# Reshaping a minibinder against a Listeria protein

The starting design was a 71-residue minibinder, modelled with its first β-strand paired to an exposed strand of its target, the 6-phospho-N-acetylmuramidase C-terminal domain-containing protein from Listeria. All structures and binding effects described here were predicted by computer, and none was measured.

Target sequence, possibly a single domain of the protein: MEKHRFASPYAATLELFSLAVDHVYIGDPALDPLHFPFWQNLAFDNTVSLEAELADFVPTPIKKHLIQGDQNRMDDARDLIRLEKSRICFNTLLLAVRQTTSRPVGTITIDNQKYGRYSGEICITKVSLEANEKINCIGQIKPSYLDCLPYISAGQKIKLRFN

Starting design: RIRIAVFGVRDTPDAAQVLILARVGDRRVRRPFELPRRPTPEEVRAWRYDPARQQLLDADGRVVADLRELQ

The two are predicted to dock like this:
Amino acid sequence: MEKHRFASPYAATLELFSLAVDHVYIGDPALDPLHFPFWQNLAFDNTVSLEAELADFVPTPIKKHLIQGDQNRMDDARDLIRLEKSRICFNTLLLAVRQTTSRPVGTITIDNQKYGRYSGEICITKVSLEANEKINCIGQIKPSYLDCLPYISAGQKIKLRFN
Amino acid sequence: RIRIAVFGVRDTPDAAQVLILARVGDRRVRRPFELPRRPTPEEVRAWRYDPARQQLLDADGRVVADLRELQ
Repeated sequence: MEKHRFASPYAATLELFSLAVDHVYIGDPALDPLHFPFWQNLAFDNTVSLEAELADFVPTPIKKHLIQGDQNRMDDARDLIRLEKSRICFNTLLLAVRQTTSRPVGTITIDNQKYGRYSGEICITKVSLEANEKINCIGQIKPSYLDCLPYISAGQKIKLRFN
Repeated sequence: RIRIAVFGVRDTPDAAQVLILARVGDRRVRRPFELPRRPTPEEVRAWRYDPARQQLLDADGRVVADLRELQ
């Protein structure tokens, strides 16, 4: 029933790459125009693309950053993807505490003003984590892409697409 | 070493066309290649890359695709 979903073969390809399989047959008909750019980003730029939703209150510069791309930090965390450039870009925003709810798998978060000089880091949860008053939930990776998250290893470049 | 993504495009009884996406140095390869038949996923995984010739080779050392031909 899911054999024509784009995200399932995409996650399977990421799994194979994580196992040092360099040559992957995706088959046909994987070449729909909506998702072909994700294959190009992966093949040409080693960049994983994920579909997501972002809350309406999120400032435009943060949304643009996620569309343009970032990478998981080289000191990889088991439970989190932490976007390497995000704190440097956003630590001066000192975001108000907002939506500090629990963080199910695939939650997109940003550290709020309670983190002080460390505020502004954007993360994506790989596991469910409890709420933290220093961490704003700002969005969610779409459910069909959650299977990709385990394969976002140290230094992996990622981009998000909204809608 | 390089990473490639291979897609089936068209089959006939005597041939198969695949599309290969790969980055070779600064070049983006996005081209169809004709094969005697559609490869299995296992066959594609076993292809080897010869960086000196920029060629993909099958398990028998036969050239599957020559990635040197550019624009």

The binder's I4 and V6 formed backbone hydrogen bonds with the target's D22, V24 and I26. Its F7, L19 and L21 covered a largely hydrophobic target surface that included L31, F36, W39 and F44, while its R23 and R28 lay near the target's F44 and D45. On the other side of the paired strands, the binder's helix rested against the target's V21, H23 and Y25.

Each mutant was made from, and compared with, the best design up to that point, called the template. Mutations always refer to the binder.

## The sheet and its paired edge

The combination of G8A and L21F was expected to hurt binding badly. In the template, G8 on strand 1 only grazed the target's Y25, G27 and D28, whereas L21 on strand 2 nestled among the target's F36, W39, Q40 and F44. The mutant could not be placed reliably, so its contacts were unknown. A rigid ring may have fitted poorly where leucine sat, or the added methyl may have crowded strand 1.

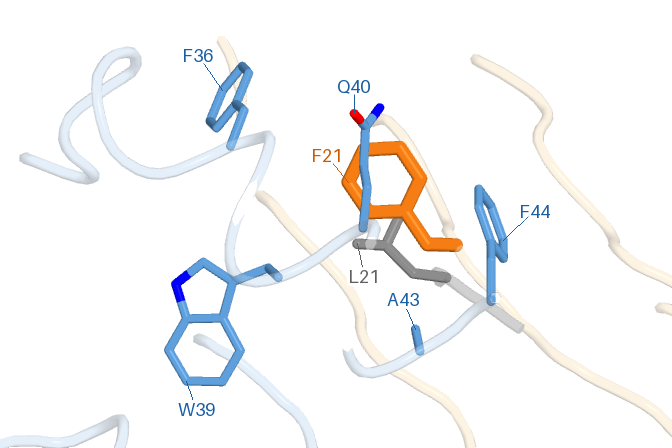
L21F beside the target's F36, W39, Q40 and F44, with the old side chain in gray, the new one in orange and target residues in blue. Each close-up shows one of several predicted models, with close polar atoms joined by dashes; some don't hold up in repeat predictions, and the text doesn't count them.

R3Q with R28W was predicted to hurt severely. R3, in the loop before strand 1, had leaned on the target's F17, formed a salt bridge with its D22 and hydrogen-bonded to its N46. R28, on strand 3, had lain against the target's F44. No dependable binding mode emerged. Both mutations removed a positive charge near acidic target residues, and either could have been responsible.

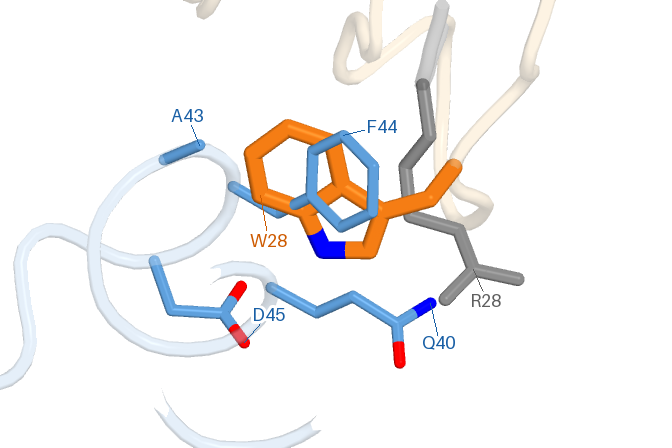
R28W near the target's Q40, A43, F44 and D45, with the mutant laid onto the template's pose.

Together, L19E and R28Q were expected to hurt. L19, on strand 2, had touched the target's L31 and F36, a greasy setting that would offer a carboxylate little in exchange for lost water. Glutamine also removed the charge at position 28 and shortened its reach toward the target's F44. These explanations remained inferences, since the mutant's placement was uncertain.

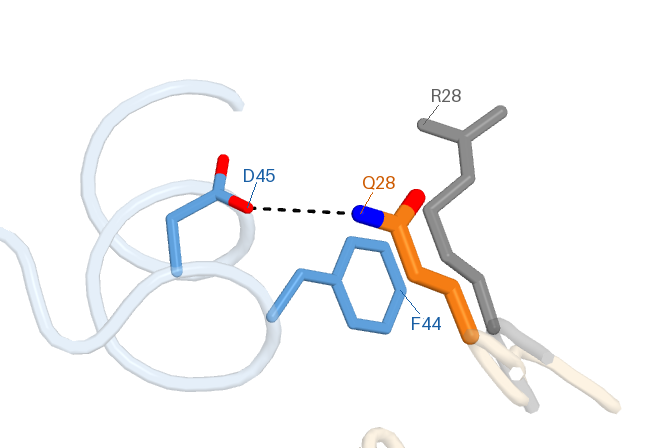
R28Q beside the target's F44 and D45.

For V6Y with R45A, the prediction was that binding would be badly hurt. V6 had joined the target's V24 and I26 through its backbone and met the target's Y25 with its side chain. R45, in the helix, had rested on the target's V21. The mutant found no convincing pose. Tyrosine may have been too bulky beside the paired strands, though trimming position 45 could also have contributed.

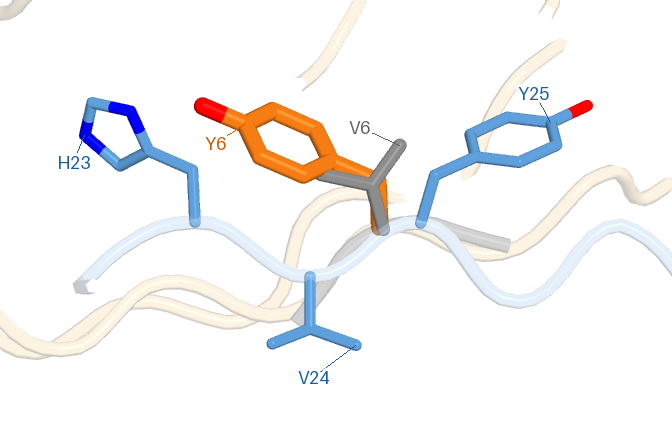
V6Y next to the target's H23, V24 and Y25.

Pairing R28Q with Y49P was expected to hurt considerably. Besides giving up the arginine on the target's F44, this mutant changed a strand 4 residue that had merely brushed the target's H23. Proline lacks a backbone NH and tends to disrupt strands, so it may have damaged the binder's own fold. The model offered no trustworthy complex to examine.

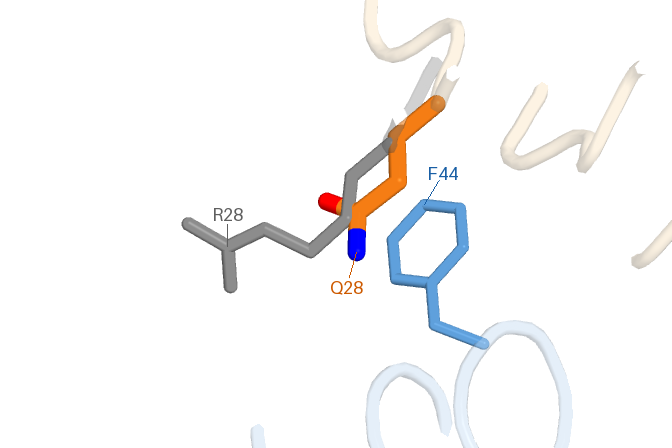
R28Q and the target's F44.

## Around the target's F44 and F17

R30N and L70A were together expected to help. On strand 3, R30 had contacted the target's F36, and the shorter, neutral asparagine met the target's F44 instead. Position 70, in the binder's tail, had no lasting target contact before or after. The shift at position 30 was the more obvious explanation, but neither mutation was tried alone. Both were carried into the new template.

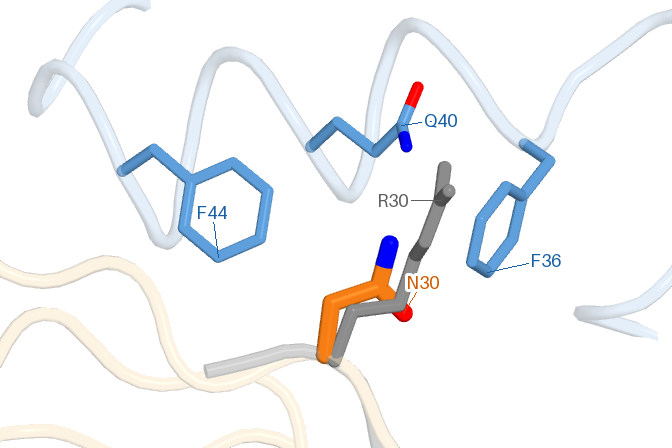
R30N among the target's F36, Q40 and F44.

On its own, R28V was predicted to hurt a great deal. In the new template, R28 both lay on the target's F44 and formed a salt bridge with its D45, and with valine the complex could no longer be modelled with confidence. Arginine can lay its long side chain across an aromatic ring while its charged tip reaches a carboxylate. Losing that double role probably explained the result, and may have contributed in the earlier mutants at this position.

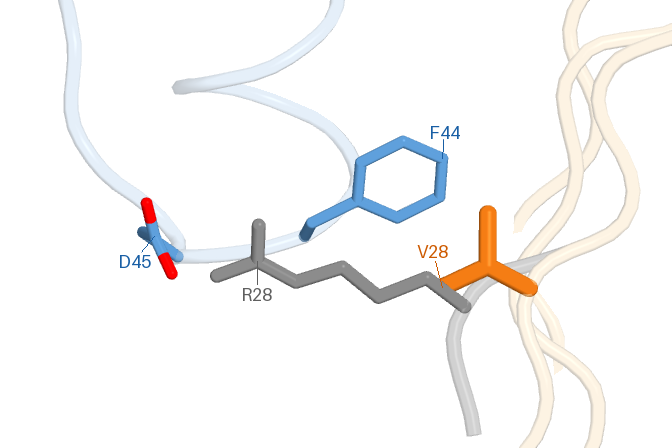
R28V beside the target's F44 and D45.

The next mutant, R3W with R23F, was expected to hurt binding heavily. R3 had contacted the target's F17 and D22. R23, on strand 2, had rested on the target's F44, hydrogen-bonded to that residue's backbone and paired with the target's D45. Phenylalanine could supply neither polar interaction, and tryptophan brought uncharged bulk next to an acid. With no reliable pose, the two effects could not be separated.

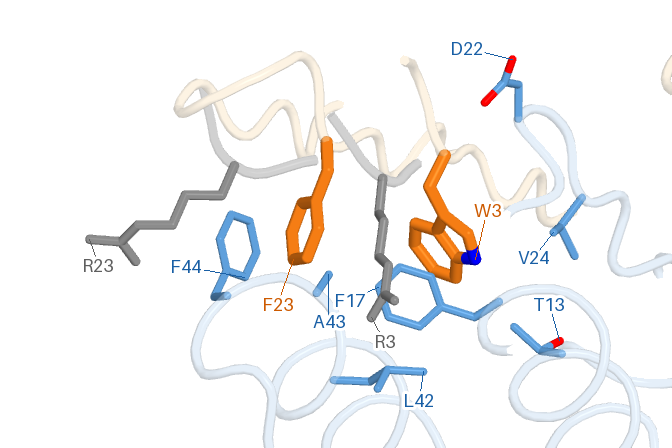
R3W and R23F with the target's F17, D22, L42, A43 and F44.

## Around the target's Y25 and L31

I2H combined with P41F was predicted to hurt. I2 had skimmed the target's D22 and H23, and histidine kept only the faint touch on D22. In the helix, P41 had sat snugly on the target's Y25, which phenylalanine hardly reached despite its size. The binder's R3 also lost its packing against the target's D22. Proline's compact ring may simply have matched the tyrosine better.

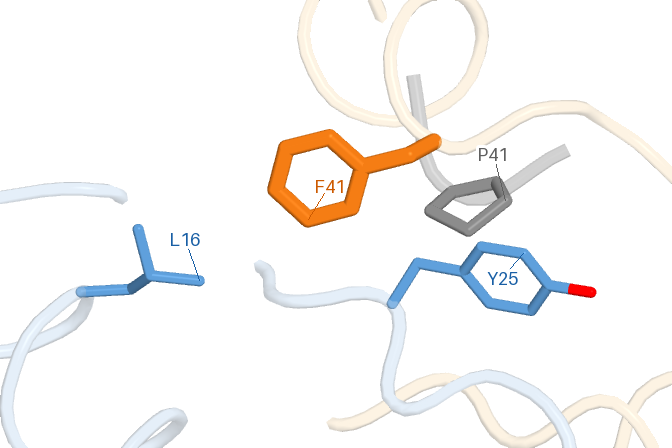
P41F near the target's L16 and Y25.

F7N plus R28L was expected to hurt sharply, and left the binder's position unresolved. F7, on strand 1, had been surrounded by the target's I26, A30, L31 and W39, a hydrophobic hollow poorly suited to a small polar amide. Leucine at position 28 could not keep the salt bridge to the target's D45. Since R28V alone had been so costly, the loss could not be assigned to F7N.

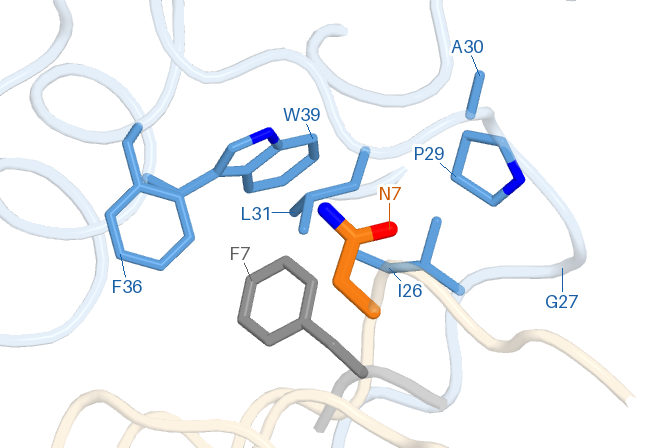
F7N among the target's I26, A30, L31, F36 and W39.

F7L with R28H was also predicted to hurt greatly. Leucine kept position 7 hydrophobic but offered less surface to the same hollow. Histidine, shorter than arginine and mostly uncharged, was an unlikely partner for the target's D45. Again no credible pose was found, and the change at position 28 masked whether leucine could serve at position 7.

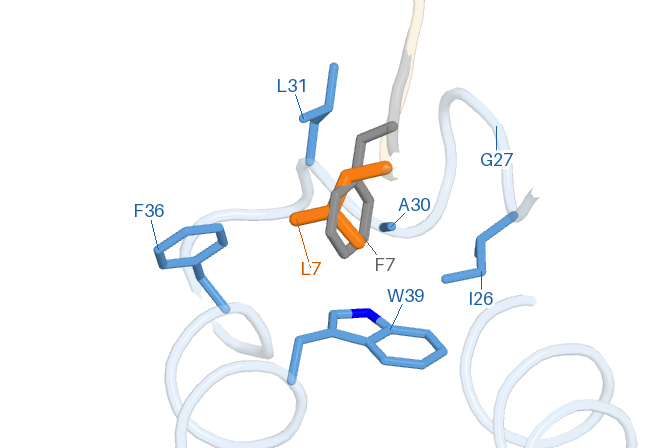
F7L with the target's I26, A30, L31, F36 and W39.

F7Y and R48E, in combination, were expected to hurt substantially. Tyrosine kept the contacts of F7 and added the target's F36. Position 48, on strand 4, only grazed the target's H23 either way, and the binder's R3 gained a hydrogen bond to the target's N46. These contacts did not explain the loss. Burying a hydroxyl may have been costly, as may reversing a charge near a target rich in acidic residues.

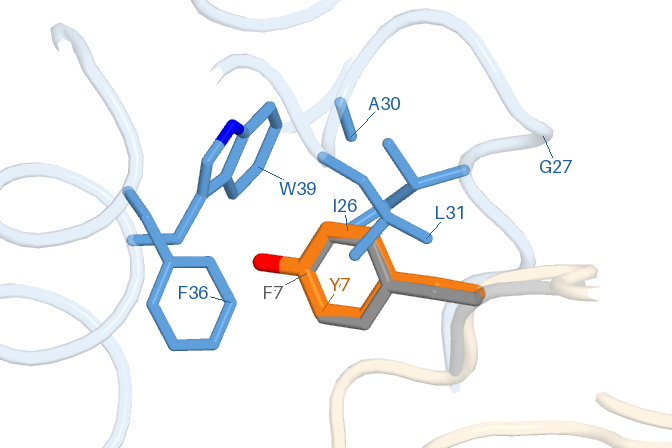
F7Y with the target's I26, A30, L31, F36 and W39.

V9I was expected to make no real difference. Valine, on strand 1, had just reached the target's L31, and isoleucine added only a glancing touch on the target's D28. The hydrogen bond from the binder's R3 to the target's N46 appeared here too. The extra carbon seemed to bury little at this rim position, and the template stayed as it was.

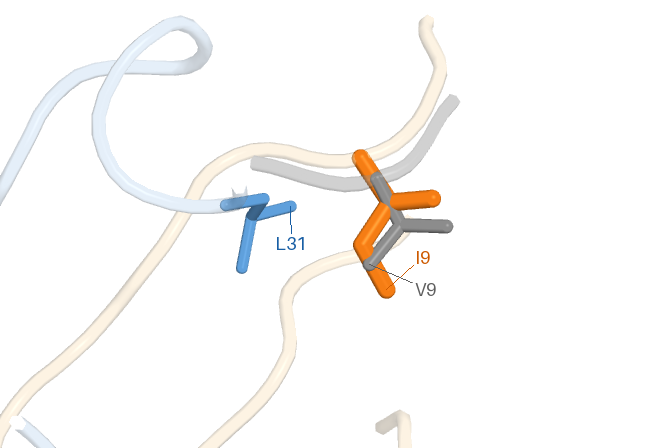
V9I beside the target's L31.

## Strand 1 and its surroundings

The mutant carrying V6L and R45L was expected to help. Leucine at position 6 preserved the backbone pairing and extended the side-chain contact from the target's Y25 to its H23 and V24, both of which the binder's V44 stopped packing against. L45 touched the target's V21 and H23 only lightly, where arginine had rested firmly on V21. Nearby, the binder's R1 and I2 settled on the target's A20 and D22, and its R3 traded the target's D22 for L42. Leucine plausibly filled the space over the paired strands better than valine, without tyrosine's bulk, although the gain belonged to the pair. This mutant became the template.

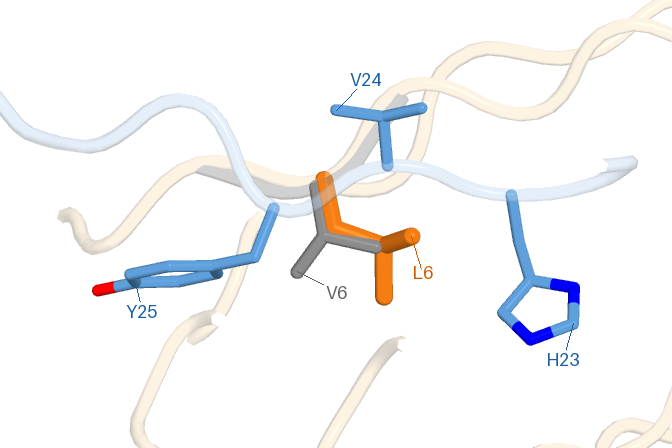
V6L against the target's H23, V24 and Y25.

A5L, made alone, was predicted to help. Alanine, on strand 1, had scarcely touched the target's V24 and I26, while leucine reached the target's F17, W39 and A43. It apparently filled a hydrophobic pocket that a methyl group had left vacant. That seemed to outweigh the loss of contacts between the binder's R3 and the target's N46, and between its L6 and the target's V24. A5L joined the template.

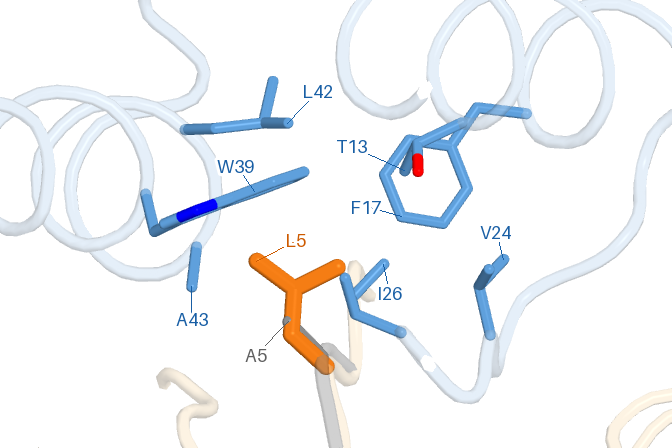
A5L among the target's F17, V24, I26, W39 and A43.

I2V with Q71N was expected neither to help nor to hurt. Valine loosened the contact that I2 had made with the target's D22, and the terminal residue 71 had no steady partner in either form. The binder's L45 slipped off the target's V21, while its P39 and R3 gained contacts with the target's Y25 and N46, respectively. These peripheral shifts were evidently small or offsetting, and the mutations were not kept.

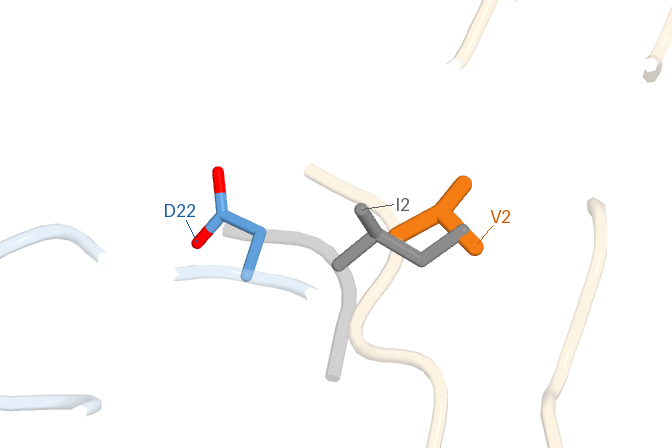
I2V beside the target's D22.

E42A and L45R left predicted binding about unchanged. Both sat in the helix, where position 42 made no lasting target contact. L45 had by now settled on the target's L16 and V21, whereas the restored arginine only brushed the target's H23. The binder's I2 lost its hold on the target's D22, and its R3 regained the bond to the target's N46. Unless E42A concealed a loss, position 45 was tolerant, which hinted that V6L had supplied the earlier gain. The template was retained.

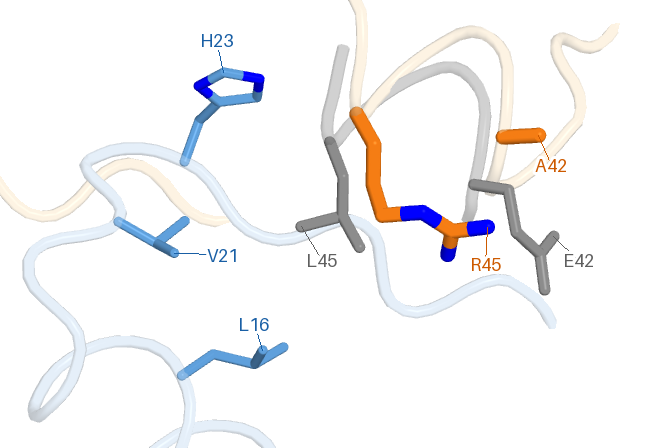
L45R and E42A, shown with the target's L16, V21 and H23.

The single mutation L6A was expected to hurt severely. L6 had paired through its backbone with the target's V24 and I26 and pressed its side chain against the target's Y25. Alanine could in principle make the same hydrogen bonds, yet no reliable complex formed in the model. The side chain therefore seemed necessary, whether for covering the target or for supporting the binder's own fold.

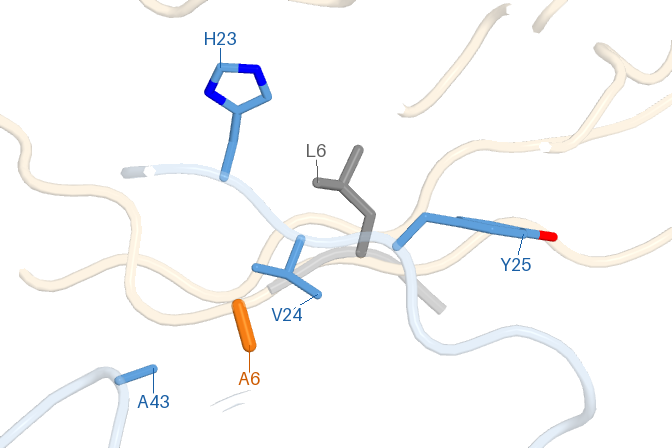
L6A near the target's H23, V24 and Y25, with the mutant laid onto the template's pose.

L21E together with R23K was predicted to hurt badly, and the mutant's placement was uncertain. Glutamate put a charge where leucine had met the target's F36, W39, Q40 and F44. Lysine kept the positive charge at position 23, but lacked the flat, multi-donor tip with which arginine had engaged both the target's F44 backbone and its D45. Either change could have contributed.

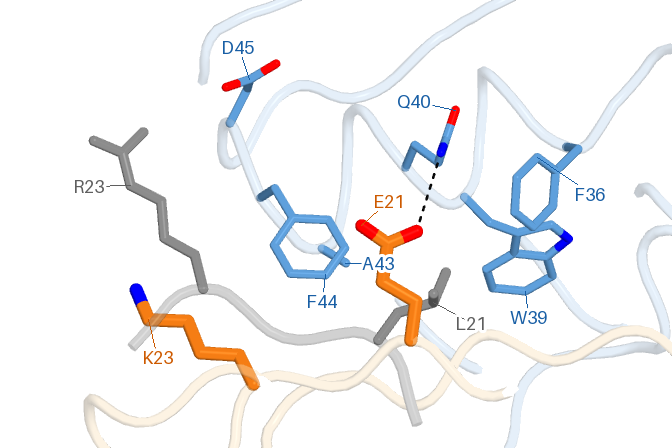
L21E and R23K with the target's F36, W39, Q40, F44 and D45.

## What this target wants from a binder

The best design overall carried A5L, V6L, R30N, R45L and L70A. Its interface was modelled with confidence, and it was predicted to bind far better than the starting design.

Final design: RIRILLFGVRDTPDAAQVLILARVGDRRVNRPFELPRRPTPEEVLAWRYDPARQQLLDADGRVVADLREAQ

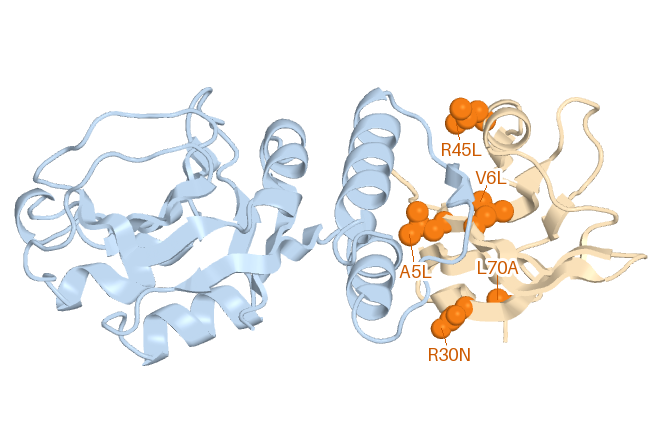
The whole final complex, with the target in pale blue, the binder in pale orange and the side chains that differ from the start as orange spheres.

The predictions favored a binder strand paired through positions 4 and 6 with the target's D22, V24 and I26, with hydrophobic side chains on both faces. Leucine suited position 5, in the pocket formed by the target's F17, W39 and A43. Position 6, over the target's Y25, did best with leucine and worked with valine, while mutants bearing alanine or tyrosine fared poorly.

They also favored keeping F7, L19 and L21 on the target's hydrophobic surface around L31, F36 and W39, and P41 on its Y25, although these binder positions were only changed alongside others. At the target's F44 and D45, the preferred arrangement was arginine at binder positions 23 and 28, with the clearest evidence for R28 and with N30 as a compatible neighbor. Binder positions 9, 42, 45 and 71 appeared more forgiving.

The changes to avoid, by these predictions, were replacing either of those arginines, shrinking position 6 to alanine and, less certainly, putting charged or polar groups into the hydrophobic patch, large rings into already filled sites or proline into a strand.